Editing a minibinder against a Herbaspirillum DUF2384 protein

The target was a DUF2384 domain-containing protein from Herbaspirillum, possibly just one domain of it, with the sequence: MQNPKFETAPIFANNVSGFLAFLRIDEESTIISPRRFSLALSIDVRTLAADAAIHQNTILHAPASESVQRHLRDSLRIIRASIDISGHVEKSIFWYKNSHIPLFDYMTAQTLVSKGRTDDLMRYLQSLDIGFTG

Its site spanned helices and loops, and faced an 82-residue, four-helix minibinder that started as: MTEREKDKKELRKLLKISLFMPGLDKEKAEKVAEEYIKNITDEQLKKFRKHKKIMKEQVKAEKEFFKKTGSTELLKEYEELG

Here is the predicted structure of the unmutated complex.
């Protein structure tokens, strides 16, 4: 970060419910805030737009649109599944952004979601989890 | 040990790390890694050799992340890998 942001996400650690609540636009909405999602992941709107293959203006002016929400939901499905395994929000976010997965051509989870491979990655994570896969 | 065998041994270790979940059900992670290595093709090994440096840098970055966040239990697991 060139200049520290004046606004940053809290540290969630094992507080998964706090993390999920932070991402919502408000307490009673199922709408995920792209701004808060970007803060939690430490990415900018340009990166989010590129990941989603959506114009920045759509993210900024129509955050509740289906195309934006679909990408955020797909991303969150993977991040949530990782948190269920790791027990740690920041570890899973770091993994999501940075960890190359040999079984998926050394792509990161972020790249796989961007390429529409969310279901494939979910099946992989489920095969690693102690719980039932289906 | 042949070069192929050396590469498979190193990739097996990195697969366990890249499953990213120290403390996860290690038997499942090991089974996935062993099945991948058992059936590995020359093309997949070529891809591993191409990405070997990035994987080593990733392990280093993950160790540094755990140090900064004070996650001593996770750091201990990662340092046991290499």
């Amino acid at each position: 970060m060139q200049n520290p942001k004046f606004e940053t996400a809290p540290i969630f650690a094992n507080n998964v419910s706090g993390f999920l609540a932070f991402l919502r636009i408000d307490e009673e909405s199922t709408i995920i805030s792209p701004r808060r999602f970007s803060l939690a992941l430490s990415i900018d709107v340009r990166t989010l737009a590129a990941d989603a293959a959506i114009h920045q203006n759509t993210i900024l002016h129509a955050p509740a649109s289906e195309s934006v929400q679909r990408h955020l939901r797909d991303s969150l499905r993977i991040i949530r599944a990782s948190i269920d395994i790791s027990g740690h929000v920041e570890k899973s976010i770091f993994w999501y952004k940075n960890s190359h997965i040999p079984l998926f051509d050394y792509m990161t989870a972020q790249t796989l979601v961007s390429k529409g491979r969310t279901d494939d990655l979910m099946r992989y994570l489920q095969s690693l989890d102690i719980g039932f896969t289906g | 040990m042949t070069e192929r065998e050396k590469d498979k041994k190193e990739l097996r270790k990195l697969l366990k790390i890249s499953l990213f979940m120290p403390g996860l059900d290690k038997e499942k992670a090991e089974k996935v890694a062993e099945e991948y290595i058992k059936n590995i093709t020359d093309e997949q090994l070529k891809k591993f050799r191409k990405h070997k440096k990035i994987m080593k840098e990733q392990v280093k970055a993950e160790k540094e992340f755990f140090k900064k966040t004070g996650s001593t239990e996770l750091l201990k697991e990662y340092e046991e890998l290499g």

The target's helices presented hydrophobic I85, F94, W95, L125 and L128 alongside charged E90 and K91, while a loop supplied S99, H100, P102, L103, D105 and Y106. All structures and binding effects here came from computation, not measurement. Each mutant was made from, and compared with, the best design so far, called the reference. Edited residues always belonged to the binder, and the residues they touched to the target.

The first mutant combined F48->L and E62->K in helix 3, where F48 lay against target Y106, and E62 touched F94 and hydrogen-bonded to S99. This variant was predicted to lose much of its affinity. No reliable bound structure emerged, so contacts could not explain the loss.

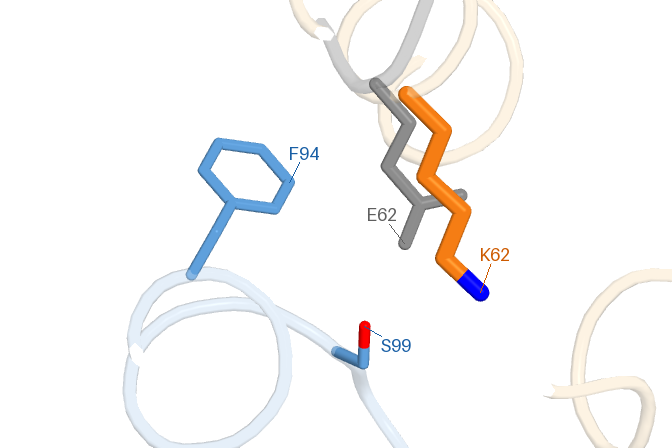
E62->K with target F94 and S99, showing the old side chain in gray, the new in orange and target residues in blue. Each close-up shows one of several predicted models, with close polar atoms joined by dashes; the text goes by what most predictions agree on, which may be fewer bonds.

M21->F replaced a helix 1 methionine resting on target S82 and I85. It rendered the binder more potent in the predictions, and the mutant became the reference. F21 sat against K91, F94 and W95, and its backbone hydrogen-bonded to K91. A flat ring probably suited this aromatic patch better than a flexible chain.

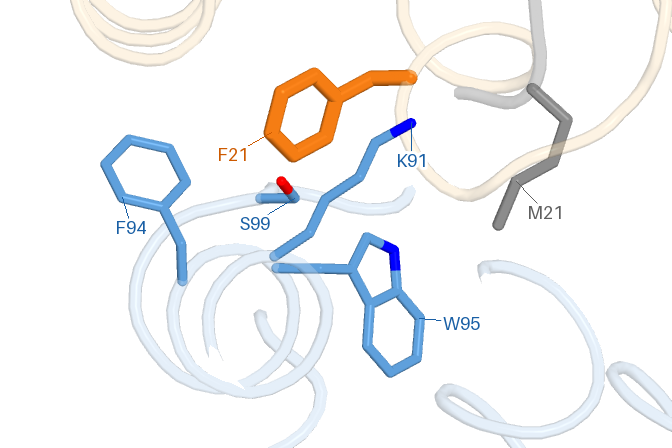
M21->F with target K91, F94, W95 and S99, the old binder overlaid on the new pose.

L11->F and L19->I changed helix 1 leucines that grazed target Y106 and rested on L128, respectively. Their computed effect on binding was about neutral, and the reference stayed. F11 reached P102, but I19 only brushed Y124 and L128, and binder F48 left Y106. Gains and losses may have cancelled.

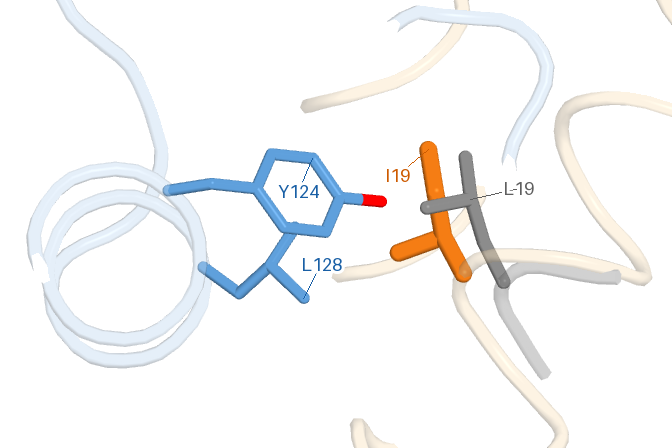
L19->I with target Y124 and L128.

F65->L removed a helix 3 ring lying across target E90, K91 and F94. With it installed, the design was predicted to be an inferior binder. L65 kept K91 and F94 but not E90, and binder F21 lost its backbone hydrogen bond. Leucine probably covered this surface less fully.

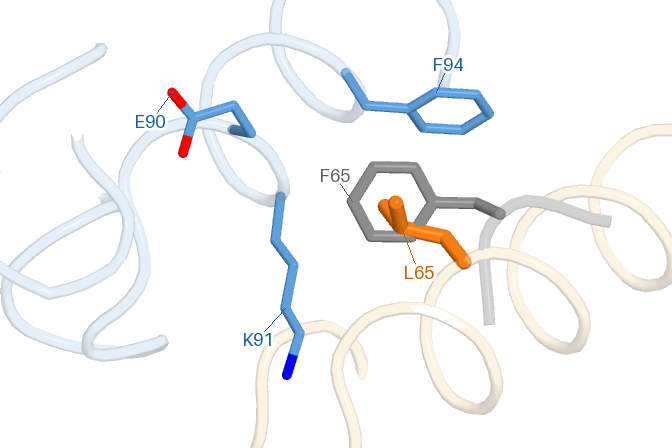
F65->L with target E90, K91 and F94.

L19->E and F48->W altered residues touching target L128 and Y106, respectively. After these edits, the binder showed a large loss in modelled affinity. E19 merely skimmed W95 and S99, W48 hardly met Y106, and binder F21 shifted from K91 and F94 to L128. A charge facing hydrophobic L128, the bulkier ring, or both may have displaced the binder.

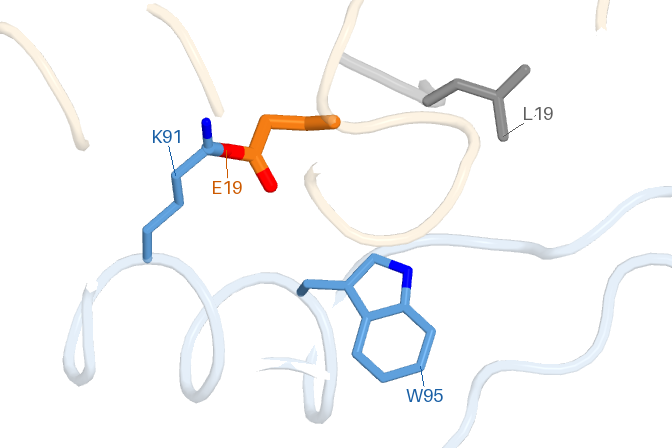
L19->E with target K91 and W95, the old binder overlaid on the new pose.

L15->M and F65->V came next, with L15 lying on target P102 and L103, and F65 on E90, K91 and F94. The variant's predicted affinity fell sharply. It could not be placed reliably on the target; weakened hydrophobic packing at either position was a possible cause.

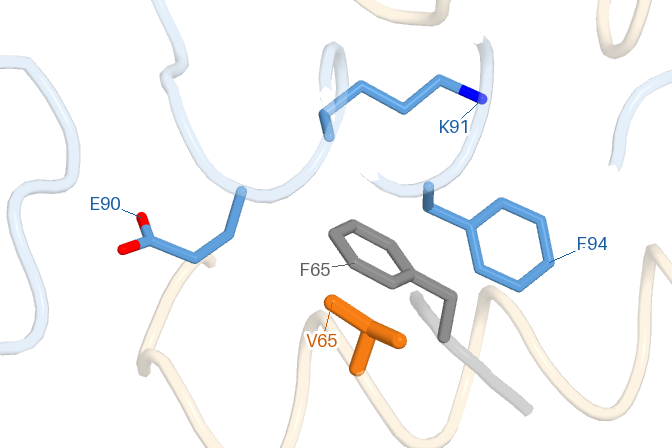
F65->V with target E90, K91 and F94.

H51->N and E57->K both fell in helix 3, where H51 touched target Y106 and E57 had no consistent partner. The pair rendered the binder more potent by computation and was carried into the reference. N51 still touched Y106 and K57 found no lasting partner, so the contacts did not explain the gain.

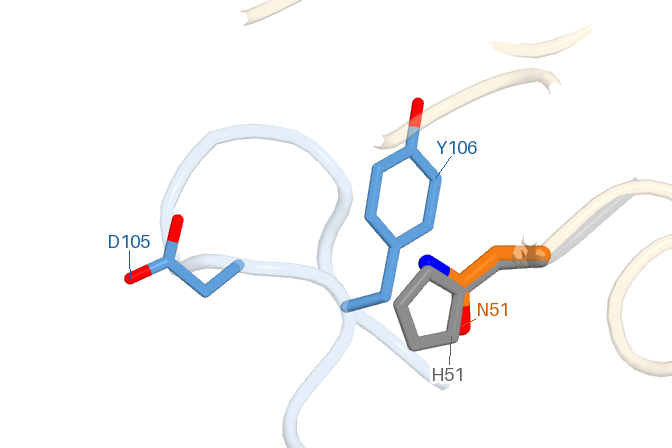
H51->N with target D105 and Y106.

F66->W enlarged a helix 3 ring resting on target K91. Judged against the reference, its predicted effect was a reduction in binding. W66 still met only K91, so the extra bulk apparently bought nothing, though why it hurt was unclear.

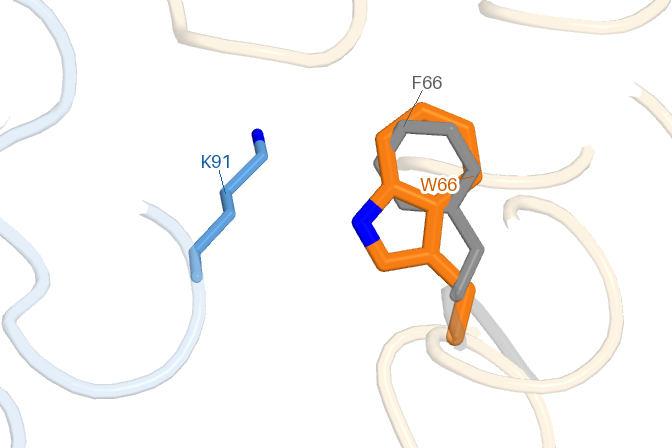
F66->W with target K91.

F65->L was then applied to the updated reference, whose F65 still spanned target E90, K91 and F94. With leucine installed, the design was a far inferior binder in the model. L65 retained only F94, and binder F21 again lost its hydrogen bond to K91, suggesting that the ring helped seat this part of the interface.

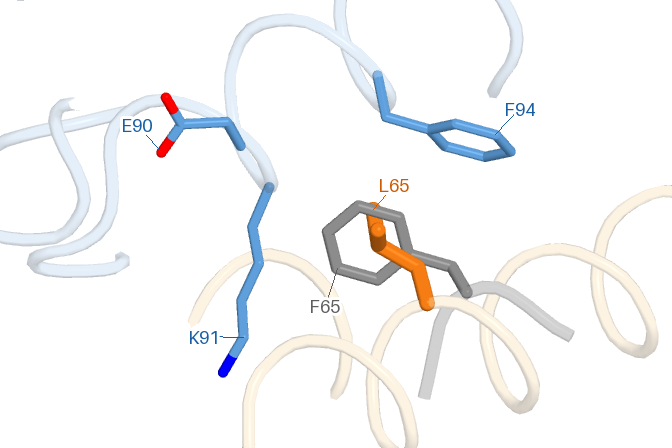
F65->L beside target E90, K91 and F94.

G23->L changed a loop glycine grazing target I85 and S86, and K28->Y a helix 2 lysine grazing L128, G131 and T133. Afterward, the binder showed a loss in predicted affinity. L23 met S82, I85 and W95, and Y28 met G131 and F132. However, binder L19 left L128, and binder F21 lost W95 and its hydrogen bond, so the new packing seemingly displaced more useful contacts.

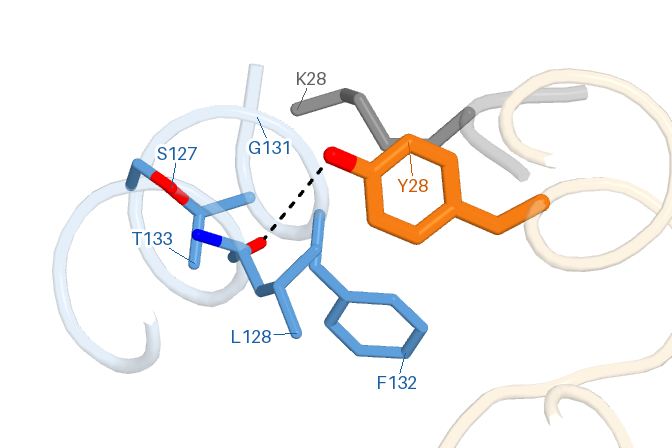
K28->Y with target S127, L128, G131, F132 and T133.

I54->Q and F65->I replaced helix 3 residues, the former against target H100 and the latter against E90, K91 and F94. This variant lost a great deal of computed affinity. Q54 added a hydrogen bond to H100, while I65 missed E90. Losing the ring to a beta-branched residue, less suited to helices, plausibly outweighed that bond, although the edits were not separated.

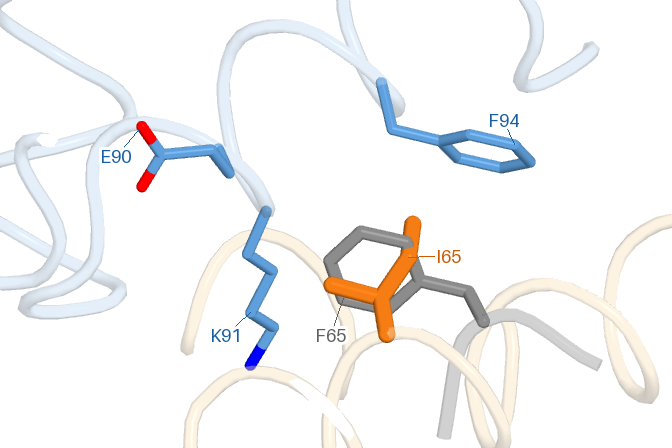
F65->I with target E90, K91 and F94.

F65->E put an acid in place of the ring covering target E90, K91 and F94. It rendered the binder less potent in the predictions. E65 touched only F94 and formed no salt bridge with K91, suggesting that this position needed packing more than charge.

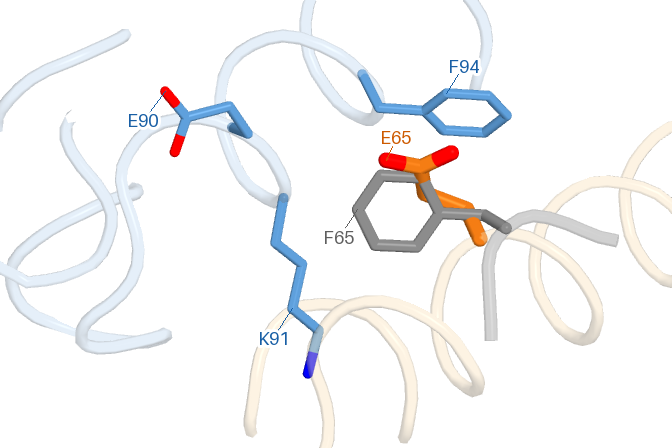
F65->E with target E90, K91 and F94.

P22->L came with L74->E. In helix 1, P22 touched target W95 and shared a backbone hydrogen bond with S86; in helix 4, L74 scarcely reached K91. The predicted effect on binding was an improvement, and the mutant became the reference. L22 nestled among I85, W95 and L125, while E74 formed a salt bridge with K91. Better hydrophobic filling, charge pairing or both could have been responsible.

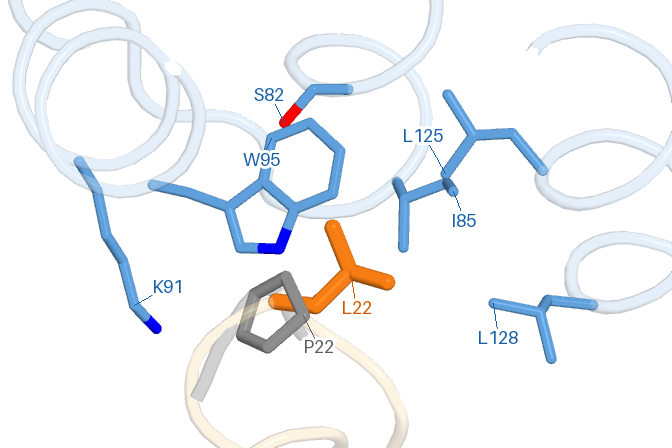
P22->L with target S82, I85, K91, W95, L125 and L128.

L22->W enlarged the leucine among target I85, W95 and L125, while Y36->M replaced a helix 2 tyrosine on L103. With both installed, the design was computed to be an inferior binder. W22 added contacts with L128 and S82, hydrogen-bonding to the latter, but binder F21 lost its packing against K91 and W95. M36 only brushed Y124. Crowding by tryptophan or the missing L103 contact may have been the cost.

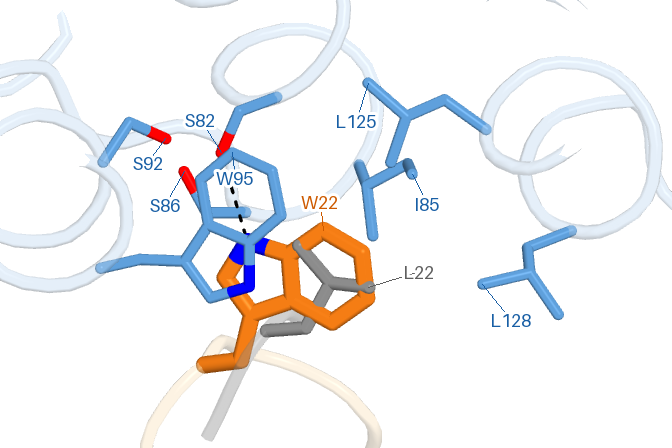
L22->W with target S82, I85, S86, S92, W95, L125 and L128.

F21->L removed the ring set against target K91, F94 and W95. After this edit, the binder showed lower predicted affinity than the reference. L21 made only glancing contact with K91, W95 and S99 and lacked the backbone hydrogen bond. Like methionine, leucine apparently could not stand in for an aromatic face.

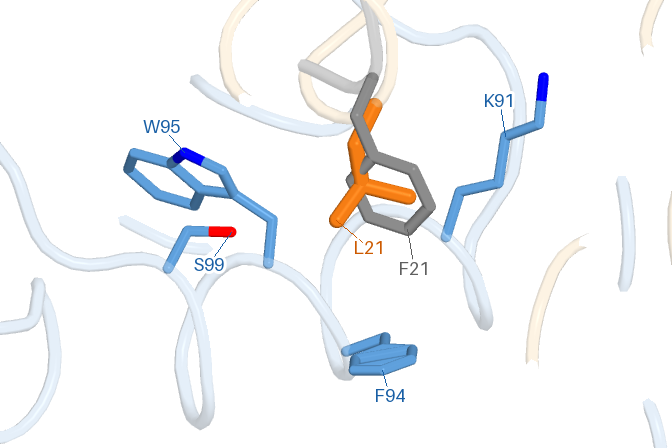
F21->L with target K91, F94, W95 and S99.

L24->W changed a loop residue on target L128, and Q58->Y a helix 3 glutamine that touched S99 and hydrogen-bonded to the H100 backbone. The modelled effect on binding was a large reduction. W24 met I85 and L128, and Y58 met F94, N98 and S99, but the hydrogen bond was gone. Added bulk probably could not replace that polar match, though either edit could have been at fault.

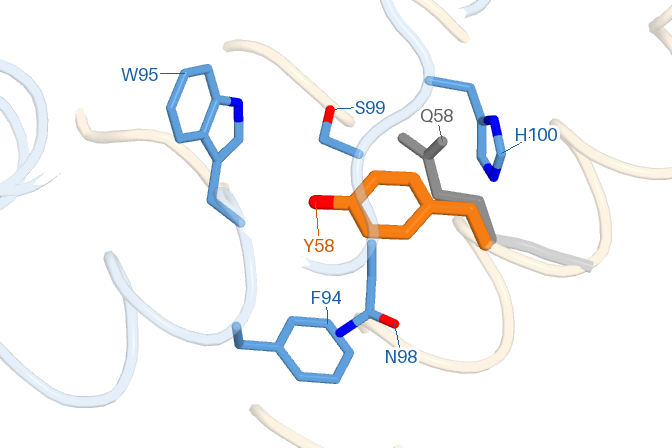
Q58->Y with target F94, W95, N98, S99 and H100.

L24->M and F65->M substituted methionine for the leucine on target L128 and the ring on E90, K91 and F94. This variant was predicted to lose affinity. M24 kept L128 and added I130, whereas M65 lost K91 and binder V32 left L128. The missing ring was again a plausible cause, though not isolated here.

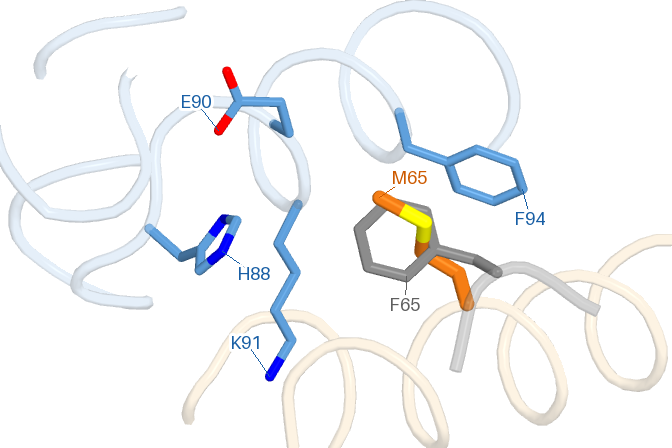
F65->M with target H88, E90, K91 and F94.

The best design overall carried M21->F, P22->L, H51->N, E57->K and L74->E. It was predicted to bind far better than the start, with a confidently modelled interface, and its sequence was: MTEREKDKKELRKLLKISLFFLGLDKEKAEKVAEEYIKNITDEQLKKFRKNKKIMKKQVKAEKEFFKKTGSTEELKEYEELG

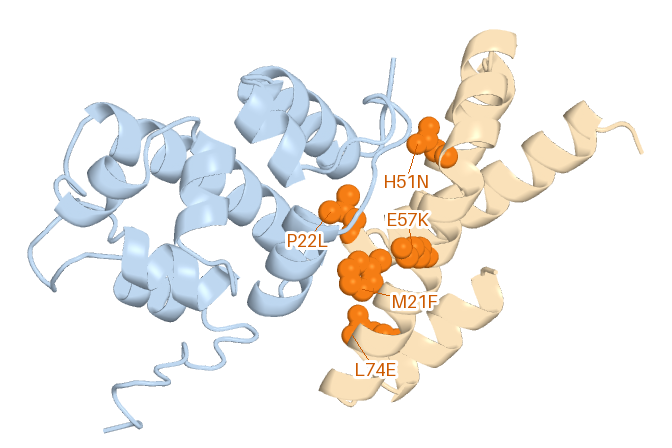
The final complex, with the target pale blue, the binder pale orange and side chains differing from the start as orange spheres.

The predictions favored phenylalanine at binder positions 21 and 65, both against target K91 and F94, with F21 also reaching W95 and F65 reaching E90. They favored leucine at 22 in the hydrophobic patch together with glutamate at 74 opposite K91, and, for unclear reasons, binder N51 with K57. The best design also kept binder L19, L24 and V32 on target L128, and held the target loop through nonpolar contacts from binder L15, Y36, F48, I54 and M55, hydrogen bonds from Q58 and E62, and a salt bridge from K47. The predictions disfavored every non-aromatic residue tried at 21 or 65, and tryptophan at 66. Paired edits argued more tentatively against charge at 19, replacing the hydrogen-bonding residues at 58 and 62, and extra bulk at 22 through 24, even where it added contacts.